A nanobody against a class B acid phosphatase

A glutamate on one helix of the target, a class B acid phosphatase from Actinomycetes, meets aromatic and positively charged side chains of the starting nanobody. The structures and binding outcomes here are all predictions, with no experimental affinity data behind them.

Target sequence: MNLKGACAVVLAATALTATALSGTASAAPSTLPSYSQWQADVKQAVDPVIPWLRDRVAQGGSKLAIVLDIDNTSLETEYNPGRPNKPVLAVAQWADQHNVSVLFVTARTSSSSARSQLGSAGYPVDGICTRQSGEGTAEGKQRCRRELTEEGYTITANIGNRSTDLEGGDYERGFKLPDYDGQLS

Starting nanobody: EVQLQASGGGLVQAGGSLRLSCAASGRTPNIYLMAWFRQAPGKEREFVTAIRIRFGSTSYTDSVKGRFTISRDNAKNTVYLEMNSLKPEDTAVYYCATRTIFENGKILLESDFDYWGQGTQVTVSS

Folding the sequences together gives this model.
Amino acid sequence: MNLKGACAVVLAATALTATALSGTASAAPSTLPSYSQWQADVKQAVDPVIPWLRDRVAQGGSKLAIVLDIDNTSLETEYNPGRPNKPVLAVAQWADQHNVSVLFVTARTSSSSARSQLGSAGYPVDGICTRQSGEGTAEGKQRCRRELTEEGYTITANIGNRSTDLEGGDYERGFKLPDYDGQLS
Amino acid sequence: EVQLQASGGGLVQAGGSLRLSCAASGRTPNIYLMAWFRQAPGKEREFVTAIRIRFGSTSYTDSVKGRFTISRDNAKNTVYLEMNSLKPEDTAVYYCATRTIFENGKILLESDFDYWGQGTQVTVSS
Repeated sequence: MNLKGACAVVLAATALTATALSGTASAAPSTLPSYSQWQADVKQAVDPVIPWLRDRVAQGGSKLAIVLDIDNTSLETEYNPGRPNKPVLAVAQWADQHNVSVLFVTARTSSSSARSQLGSAGYPVDGICTRQSGEGTAEGKQRCRRELTEEGYTITANIGNRSTDLEGGDYERGFKLPDYDGQLS
Repeated sequence: EVQLQASGGGLVQAGGSLRLSCAASGRTPNIYLMAWFRQAPGKEREFVTAIRIRFGSTSYTDSVKGRFTISRDNAKNTVYLEMNSLKPEDTAVYYCATRTIFENGKILLESDFDYWGQGTQVTVSS
């Protein structure tokens, strides 16, 4: 530990090196839709988000937030690794402009790598919570939302492409993006 | 968006005590951590202590454990650093800093702190 980085005790978490999301190796790409069809499906799922958020913000409250999944939700991990999923980026940018915190909950285990990619893709990043070793995907995402709620956030919209992104509550409204029966992880 | 004002430095004899303050203004509900760093003449800035604003848990670099205490007054958006049993090696400009980005499990480096106050000089004479 260098002299500049001794905050680990305050954060109370052990970094563990779980390497990859489970998922079928090389999910059969020929069964996924084209990029243009995926974008159309994403747009359809995302279109109601900003109208709903506008109404929700007008109802008041403090420390409002949205929660976004990263892979194949915020980033185009399967189709264009590292590139922003533009309809979701637009939601994040709207949230930031309206004093709604933009938080990420991910099955990834490295927050620094995720933060770097999200920043390069143009996302405002107010927080990231990653999966810990030994957690199932749904379990880790539920723990993350619980931790963020304990930090004082009101999680309004929760946006993700996998059903595990939406399991377990601790958000006001879920928005499910397409995953084509799990073929898009 | 967050502004920090550090104060309370001064000249003190070895063995003495000082109390530093760091008052935050602006978008203070988003502050997750507040920390003190210090920079001695000719040296790199180094971490001293931090506190999680919501829960109050603290961490300290080894050289100050048992001598320095960080505390908070959330109603005033202020943290304090009580420095006791001061040594000449504690002579430095002390800076307060914040982190407003939540990240579970991250070991924080100086570059991970996003807002910084102007320093306050602490001089410990032998």

Numbering runs sequentially along each chain, not by an antibody scheme. The glutamate is target Glu151, touched by binder Tyr32 in CDR1 and Arg52 and Arg54 in CDR2. In CDR3, binder residues 102 and 104 pair backbone to backbone with target Asp126 and strand residue Ile128. Each mutant is made from the best design so far, initially this one.

Q: Should S59P/L109I be considered a predicted downgrade from the starting design?

A: Yes, a downgrade, with no reliable pose. Neither binder Ser59 in CDR2 nor Leu109 in CDR3 has a steady target contact, so contacts do not explain it. Proline may strain the backbone, but its effect is not isolated.

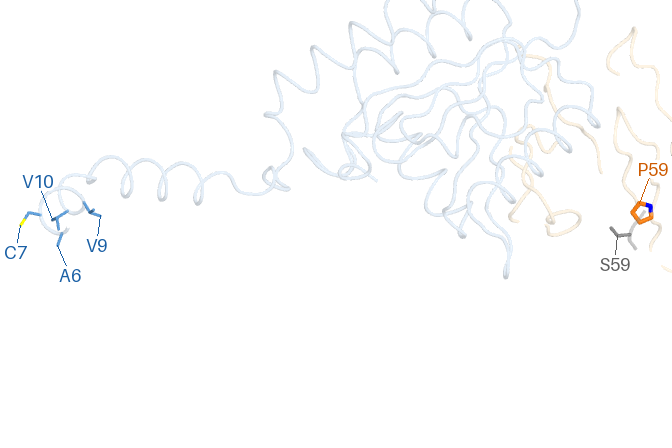
S59P with target Ala6, Cys7, Val9 and Val10, the old side chain in gray, the new in orange and the target in blue. Dashes in these pictures mark polar contacts in a single prediction; the discussion ignores those that don't recur across predictions.

Q: Would F102Y/G105S be expected to lose grip on the target?

A: Yes, its predicted grip loosens, and its placement becomes uncertain. Binder Phe102 had packed against target Leu148 and Glu151, while Gly105 made no steady contact. Either the added hydroxyl or the loss of a flexible glycine could unsettle CDR3.

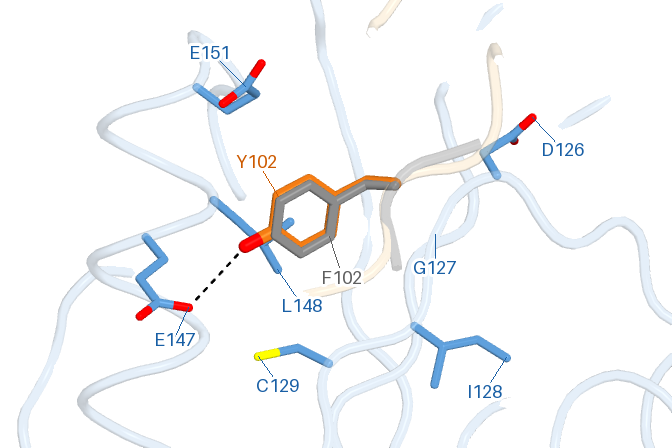
F102Y with target Asp126 to Cys129, Glu147, Leu148 and Glu151.

Q: Does F102Y/E103I make a weaker binder in the model?

A: Not weaker; predicted to be stronger, in fact, and both substitutions are kept. Binder Tyr102 retains the old contacts, packs on target Ile128 and hydrogen-bonds to Glu147. Binder Ile103 only grazes the target, giving up the glutamate's hydrogen bond to Ser111 and salt bridge to Arg115. The pose shifts: binder Tyr32 gains a hydrogen bond to target Glu151, while Arg27 loses one to target Asn99. Tyrosine evidently can fit at 102, which casts suspicion on G105S in the previous mutant.

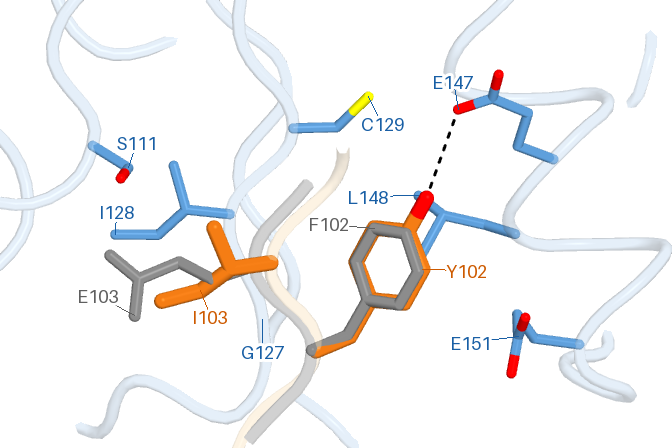
F102Y/E103I with target Ser111, Ile128, Glu147, Leu148 and Glu151.

Q: Is F55A/S57R a predicted downgrade from the best design so far?

A: Yes, a downgrade. In CDR2, binder Arg57 makes a salt bridge to target Glu151 that serine could not, but Ala55 loses the phenylalanine's packing on that residue. The charge pair may not repay the missing ring.

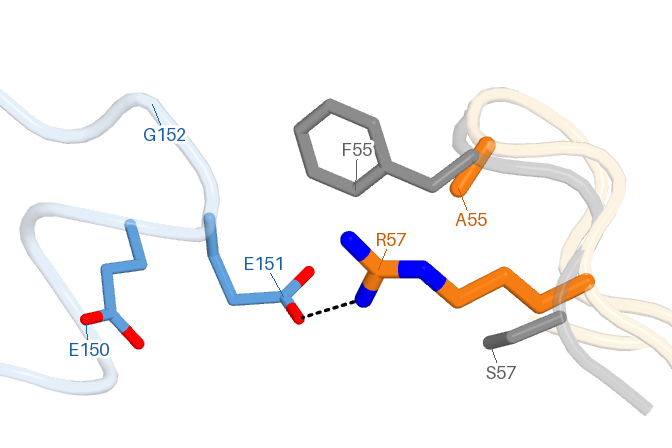
F55A/S57R with target Glu150, Glu151 and Gly152.

Q: If F55E/D114N were made, would its modelled grip loosen?

A: Yes, it is predicted to loosen, in a different pose. Binder Glu55 leaves target Glu151 for a salt bridge with Arg115. Binder residue 114 in CDR3, previously paired with Arg115, now hydrogen-bonds to target Glu147. Repulsion between the new glutamate and the acidic helix could contribute.

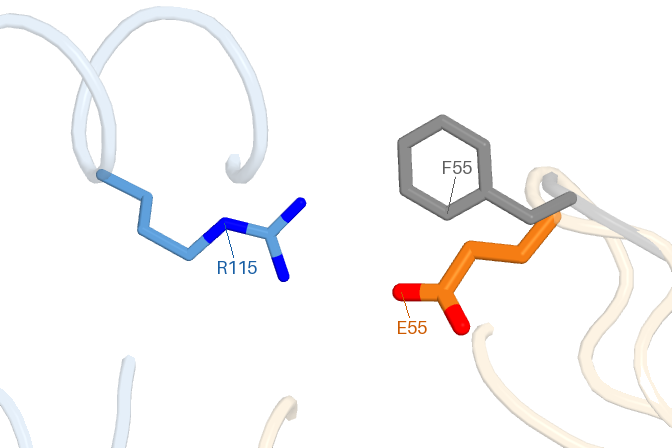
F55E with target Arg115, the old binder laid onto the mutant's pose.

Q: Is Y32I predicted to weaken binding?

A: Not weaker, just about equivalent in the model, and it is not kept. Binder Ile32 packs on target Glu151 without the tyrosine's hydrogen bond. Binder Arg54 gains packing there, while Asp114 loses its salt bridge to target Arg115. Packing at 32 seems to matter more than the hydroxyl.

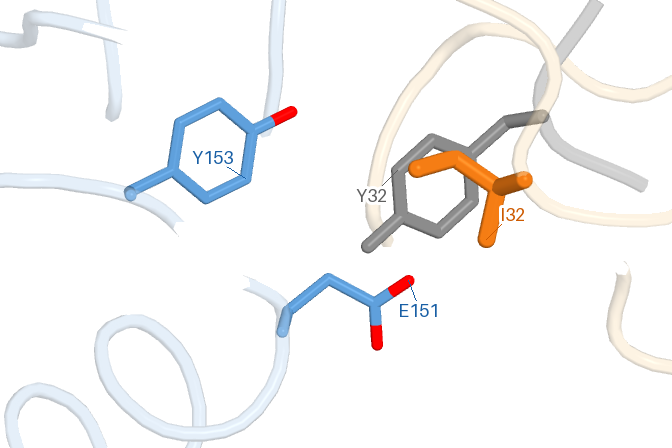
Y32I with target Glu151 and Tyr153.

Q: Should R52Y/Y102L count as a computed downgrade?

A: Yes, a large one, and the model cannot place it with confidence. The binder loses the charge that paired Arg52 with target Glu151, along with the ring at 102 that lay against Ile128, Leu148 and Glu151. Either loss could be responsible.

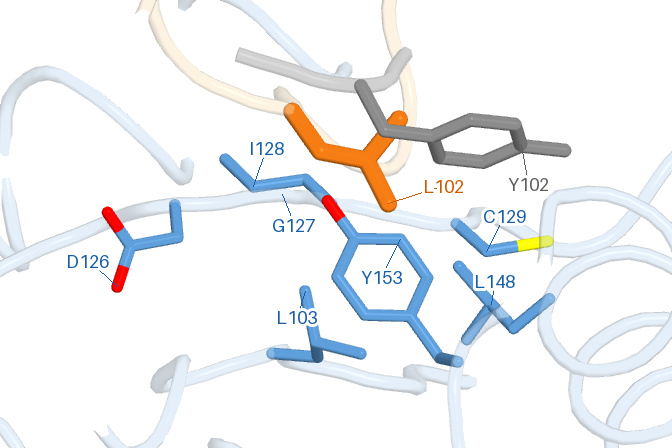
Y102L laid onto the earlier pose, with target Asp126 to Cys129, Leu148 and Tyr153.

Q: Would S57R/T100L be expected to lose grip?

A: No, its predicted grip tightens, and both substitutions carry forward. Where serine made no steady contact, binder Arg57 forms a salt bridge with target Glu151 and hydrogen-bonds to its backbone. Binder Leu100 in CDR3, like threonine, merely brushes target Arg115. Binder Phe55 now also packs on target Lys63, Gly152 and Tyr153, though Tyr102 loses its Glu147 bond and Ile128 packing. Arginine plausibly helps when the ring at 55 is present, but Leu100 may share the credit.

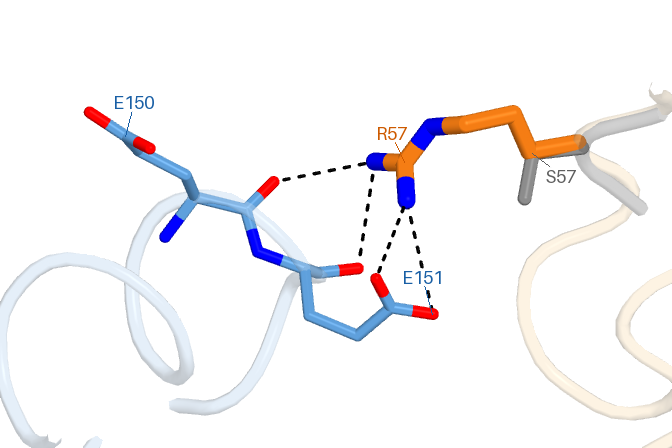
S57R with target Glu150 and Glu151, the old binder laid onto the mutant's pose.

Q: Does F55M/N104L make a weaker binder, as modelled?

A: Yes, it is predicted to be far weaker, with no trustworthy pose. Methionine replaces the binder ring lying across target Lys63 and Glu151 to Tyr153. Binder Asn104 had packed on target Cys129 and hydrogen-bonded to Thr130, and leucine's side chain cannot form hydrogen bonds. The two effects cannot be separated.

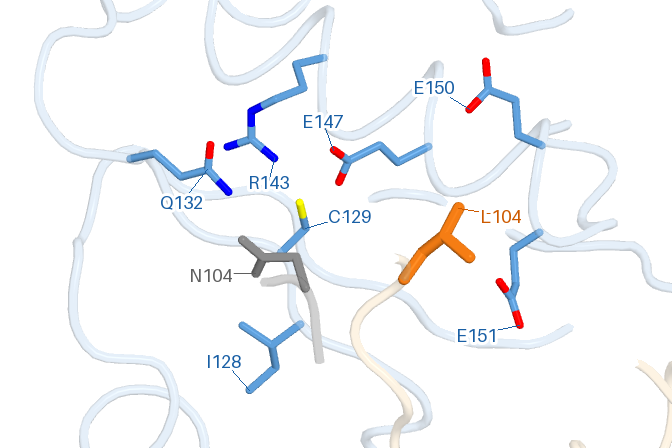
N104L laid onto the earlier pose, with target Ile128, Cys129, Gln132, Arg143 and Glu147.

Q: Is L108H a predicted downgrade from the best design so far?

A: No, an upgrade, and it is kept. Neither leucine nor histidine at this binder CDR3 position steadily touches the target, so the contacts leave the gain unexplained.

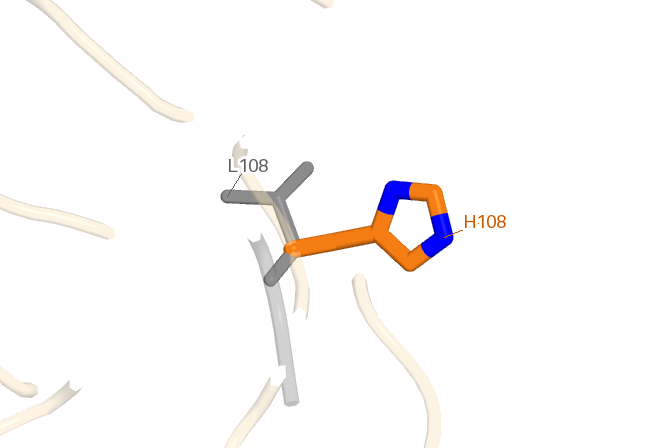
L108H, with no target residue close enough to draw.

Q: If Y32M/I101F were made, would its computed grip loosen?

A: Yes, it is predicted to loosen greatly, and no dependable pose emerges. Binder Tyr32 had held target Glu151, while Ile101 in CDR3 nestled among Arg115, Val125, Asp126 and Ile128. Phenylalanine may crowd that space, though the methionine could also be at fault.

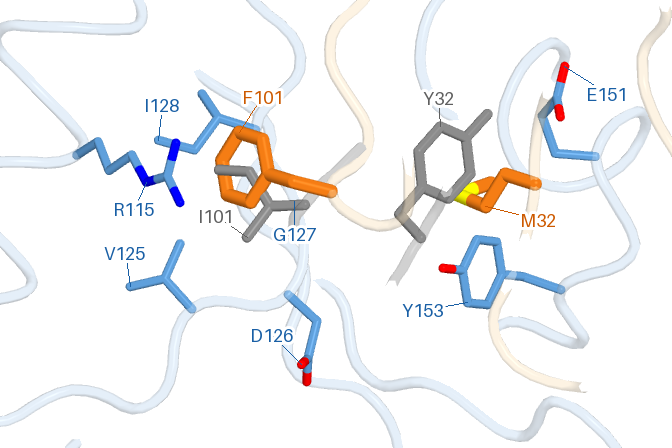
Y32M/I101F with target Arg115, Val125 to Ile128, Glu151 and Tyr153.

Q: Is Y32N/F55A expected to bind more weakly?

A: Yes, much more weakly in the model. Binder Asn32 and Ala55 scarcely reach target Glu151, where both rings had packed, and binder Arg52 loses its salt bridge to it. The rings may help hold that charge pair in place.

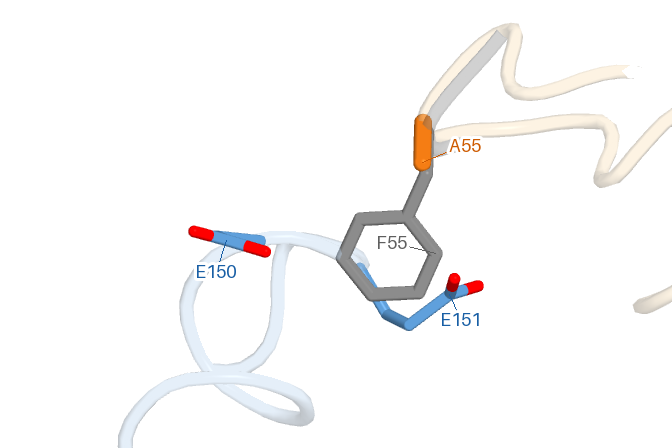
F55A with target Glu150 and Glu151, the old binder laid onto the mutant's pose.

Q: Should F55L be considered a predicted downgrade?

A: Yes, a steep one. Binder Leu55 still packs on target Glu151 but misses Lys63, Gly152 and Tyr153, and binder Arg54 loses a hydrogen bond to target Ser101. This single substitution suggests that the patch needs a broad, flat ring rather than hydrophobicity alone.

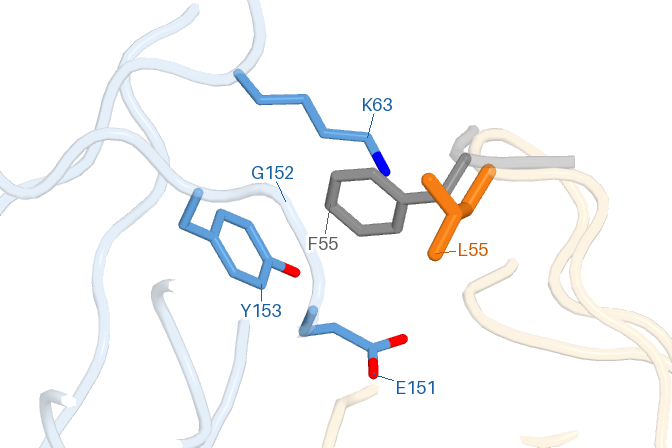
F55L with target Lys63, Glu151, Gly152 and Tyr153.

Q: Would Y102T lose grip in the model?

A: Yes, its predicted grip loosens sharply, leaving the pose unresolved. Binder Tyr102 had joined backbone pairing at target Asp126 and Ile128 with packing on Leu148 and Glu151. Threonine suits strands, but is probably too short to reach the helix.

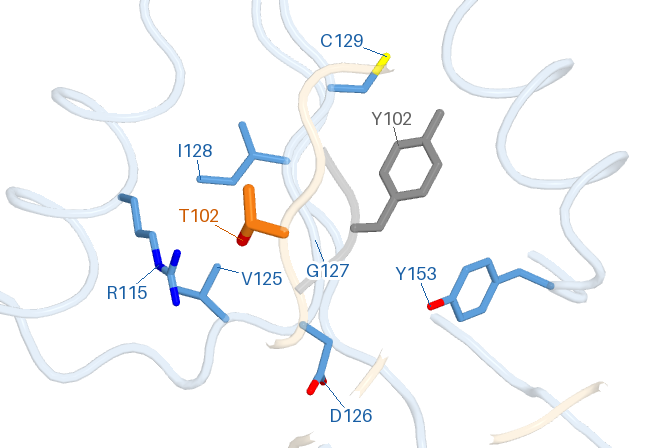
Y102T laid onto the earlier pose, with target Arg115, Val125 to Cys129 and Tyr153.

Q: Does Y32F/Y102H make a weaker binder, by prediction?

A: Yes, a far weaker one, without a convincing pose. Binder Phe32 lacks the hydroxyl that bonded to target Glu151, and the smaller, more polar His102 may suit Leu148 poorly. Since isoleucine was tolerated at 32 earlier, histidine is the likelier cause, though this is unproven.

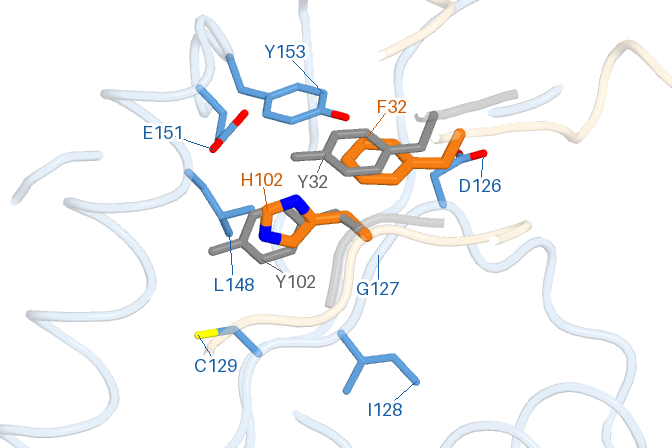
Y32F/Y102H with target Asp126 to Cys129, Leu148, Glu151 and Tyr153.

Q: Is I101A a computed downgrade from the best design so far?

A: Yes, a downgrade. Binder Ala101 keeps contact with target Asp126 but loses Arg115, Val125 and Ile128. A methyl group apparently underfills the space that isoleucine occupied.

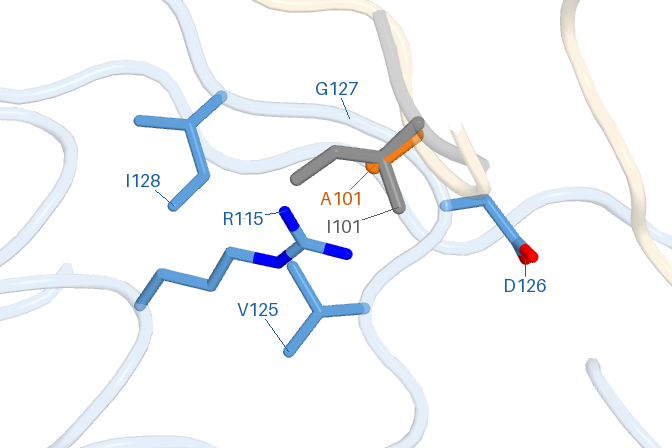
I101A with target Arg115 and Val125 to Ile128.

Q: If Y32K were made, would it be expected to lose grip?

A: Yes, its predicted grip loosens a great deal. Despite its charge, binder Lys32 does not pair with target Glu151 as tyrosine did, and only skims Tyr153. Binder Arg52 loses its salt bridge, and Phe55 loses target Lys63. Position 32 seems to need nonpolar packing more than another positive charge.

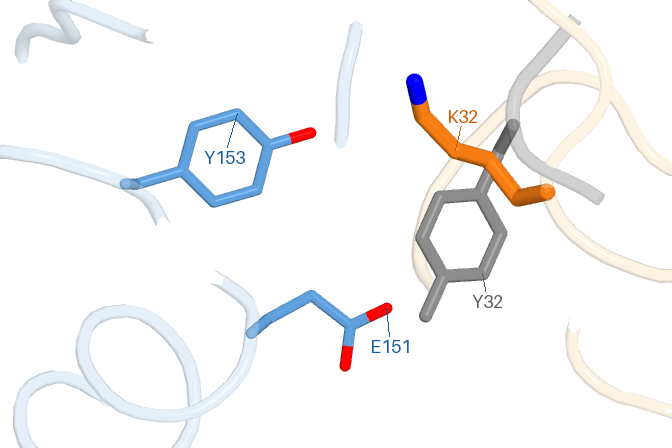
Y32K with target Glu151 and Tyr153.

The best design overall carries S57R/T100L/F102Y/E103I/L108H. It is predicted to bind far better than the start, with a confidently modelled interface.

Final nanobody: EVQLQASGGGLVQAGGSLRLSCAASGRTPNIYLMAWFRQAPGKEREFVTAIRIRFGRTSYTDSVKGRFTISRDNAKNTVYLEMNSLKPEDTAVYYCATRLIYINGKIHLESDFDYWGQGTQVTVSS

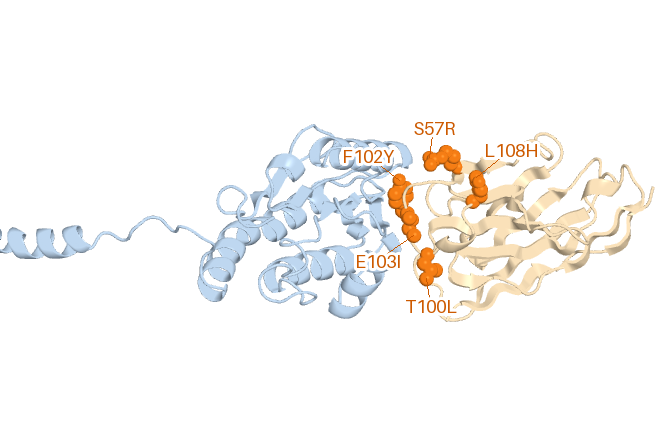
The final complex, with the target in pale blue, the binder in pale orange and side chains that differ from the start as orange spheres.

The predictions favor a binder that surrounds target Glu151, with arginines at 52 and 57 for salt bridges, tyrosine or possibly isoleucine at 32 for packing, and phenylalanine at 55 to cover the neighboring loop. Along the target strand, they favor isoleucine at 101, tyrosine or phenylalanine at 102 reaching Leu148, and asparagine at 104 bonding to Thr130, with backbone pairing intact. Binder Arg54 and Asp114 add polar links to target Ser101 and Arg115. The predictions argue against lysine at 32, leucine at 55, alanine at 101 and threonine at 102, and more tentatively against any other loss of the rings at 55 and 102.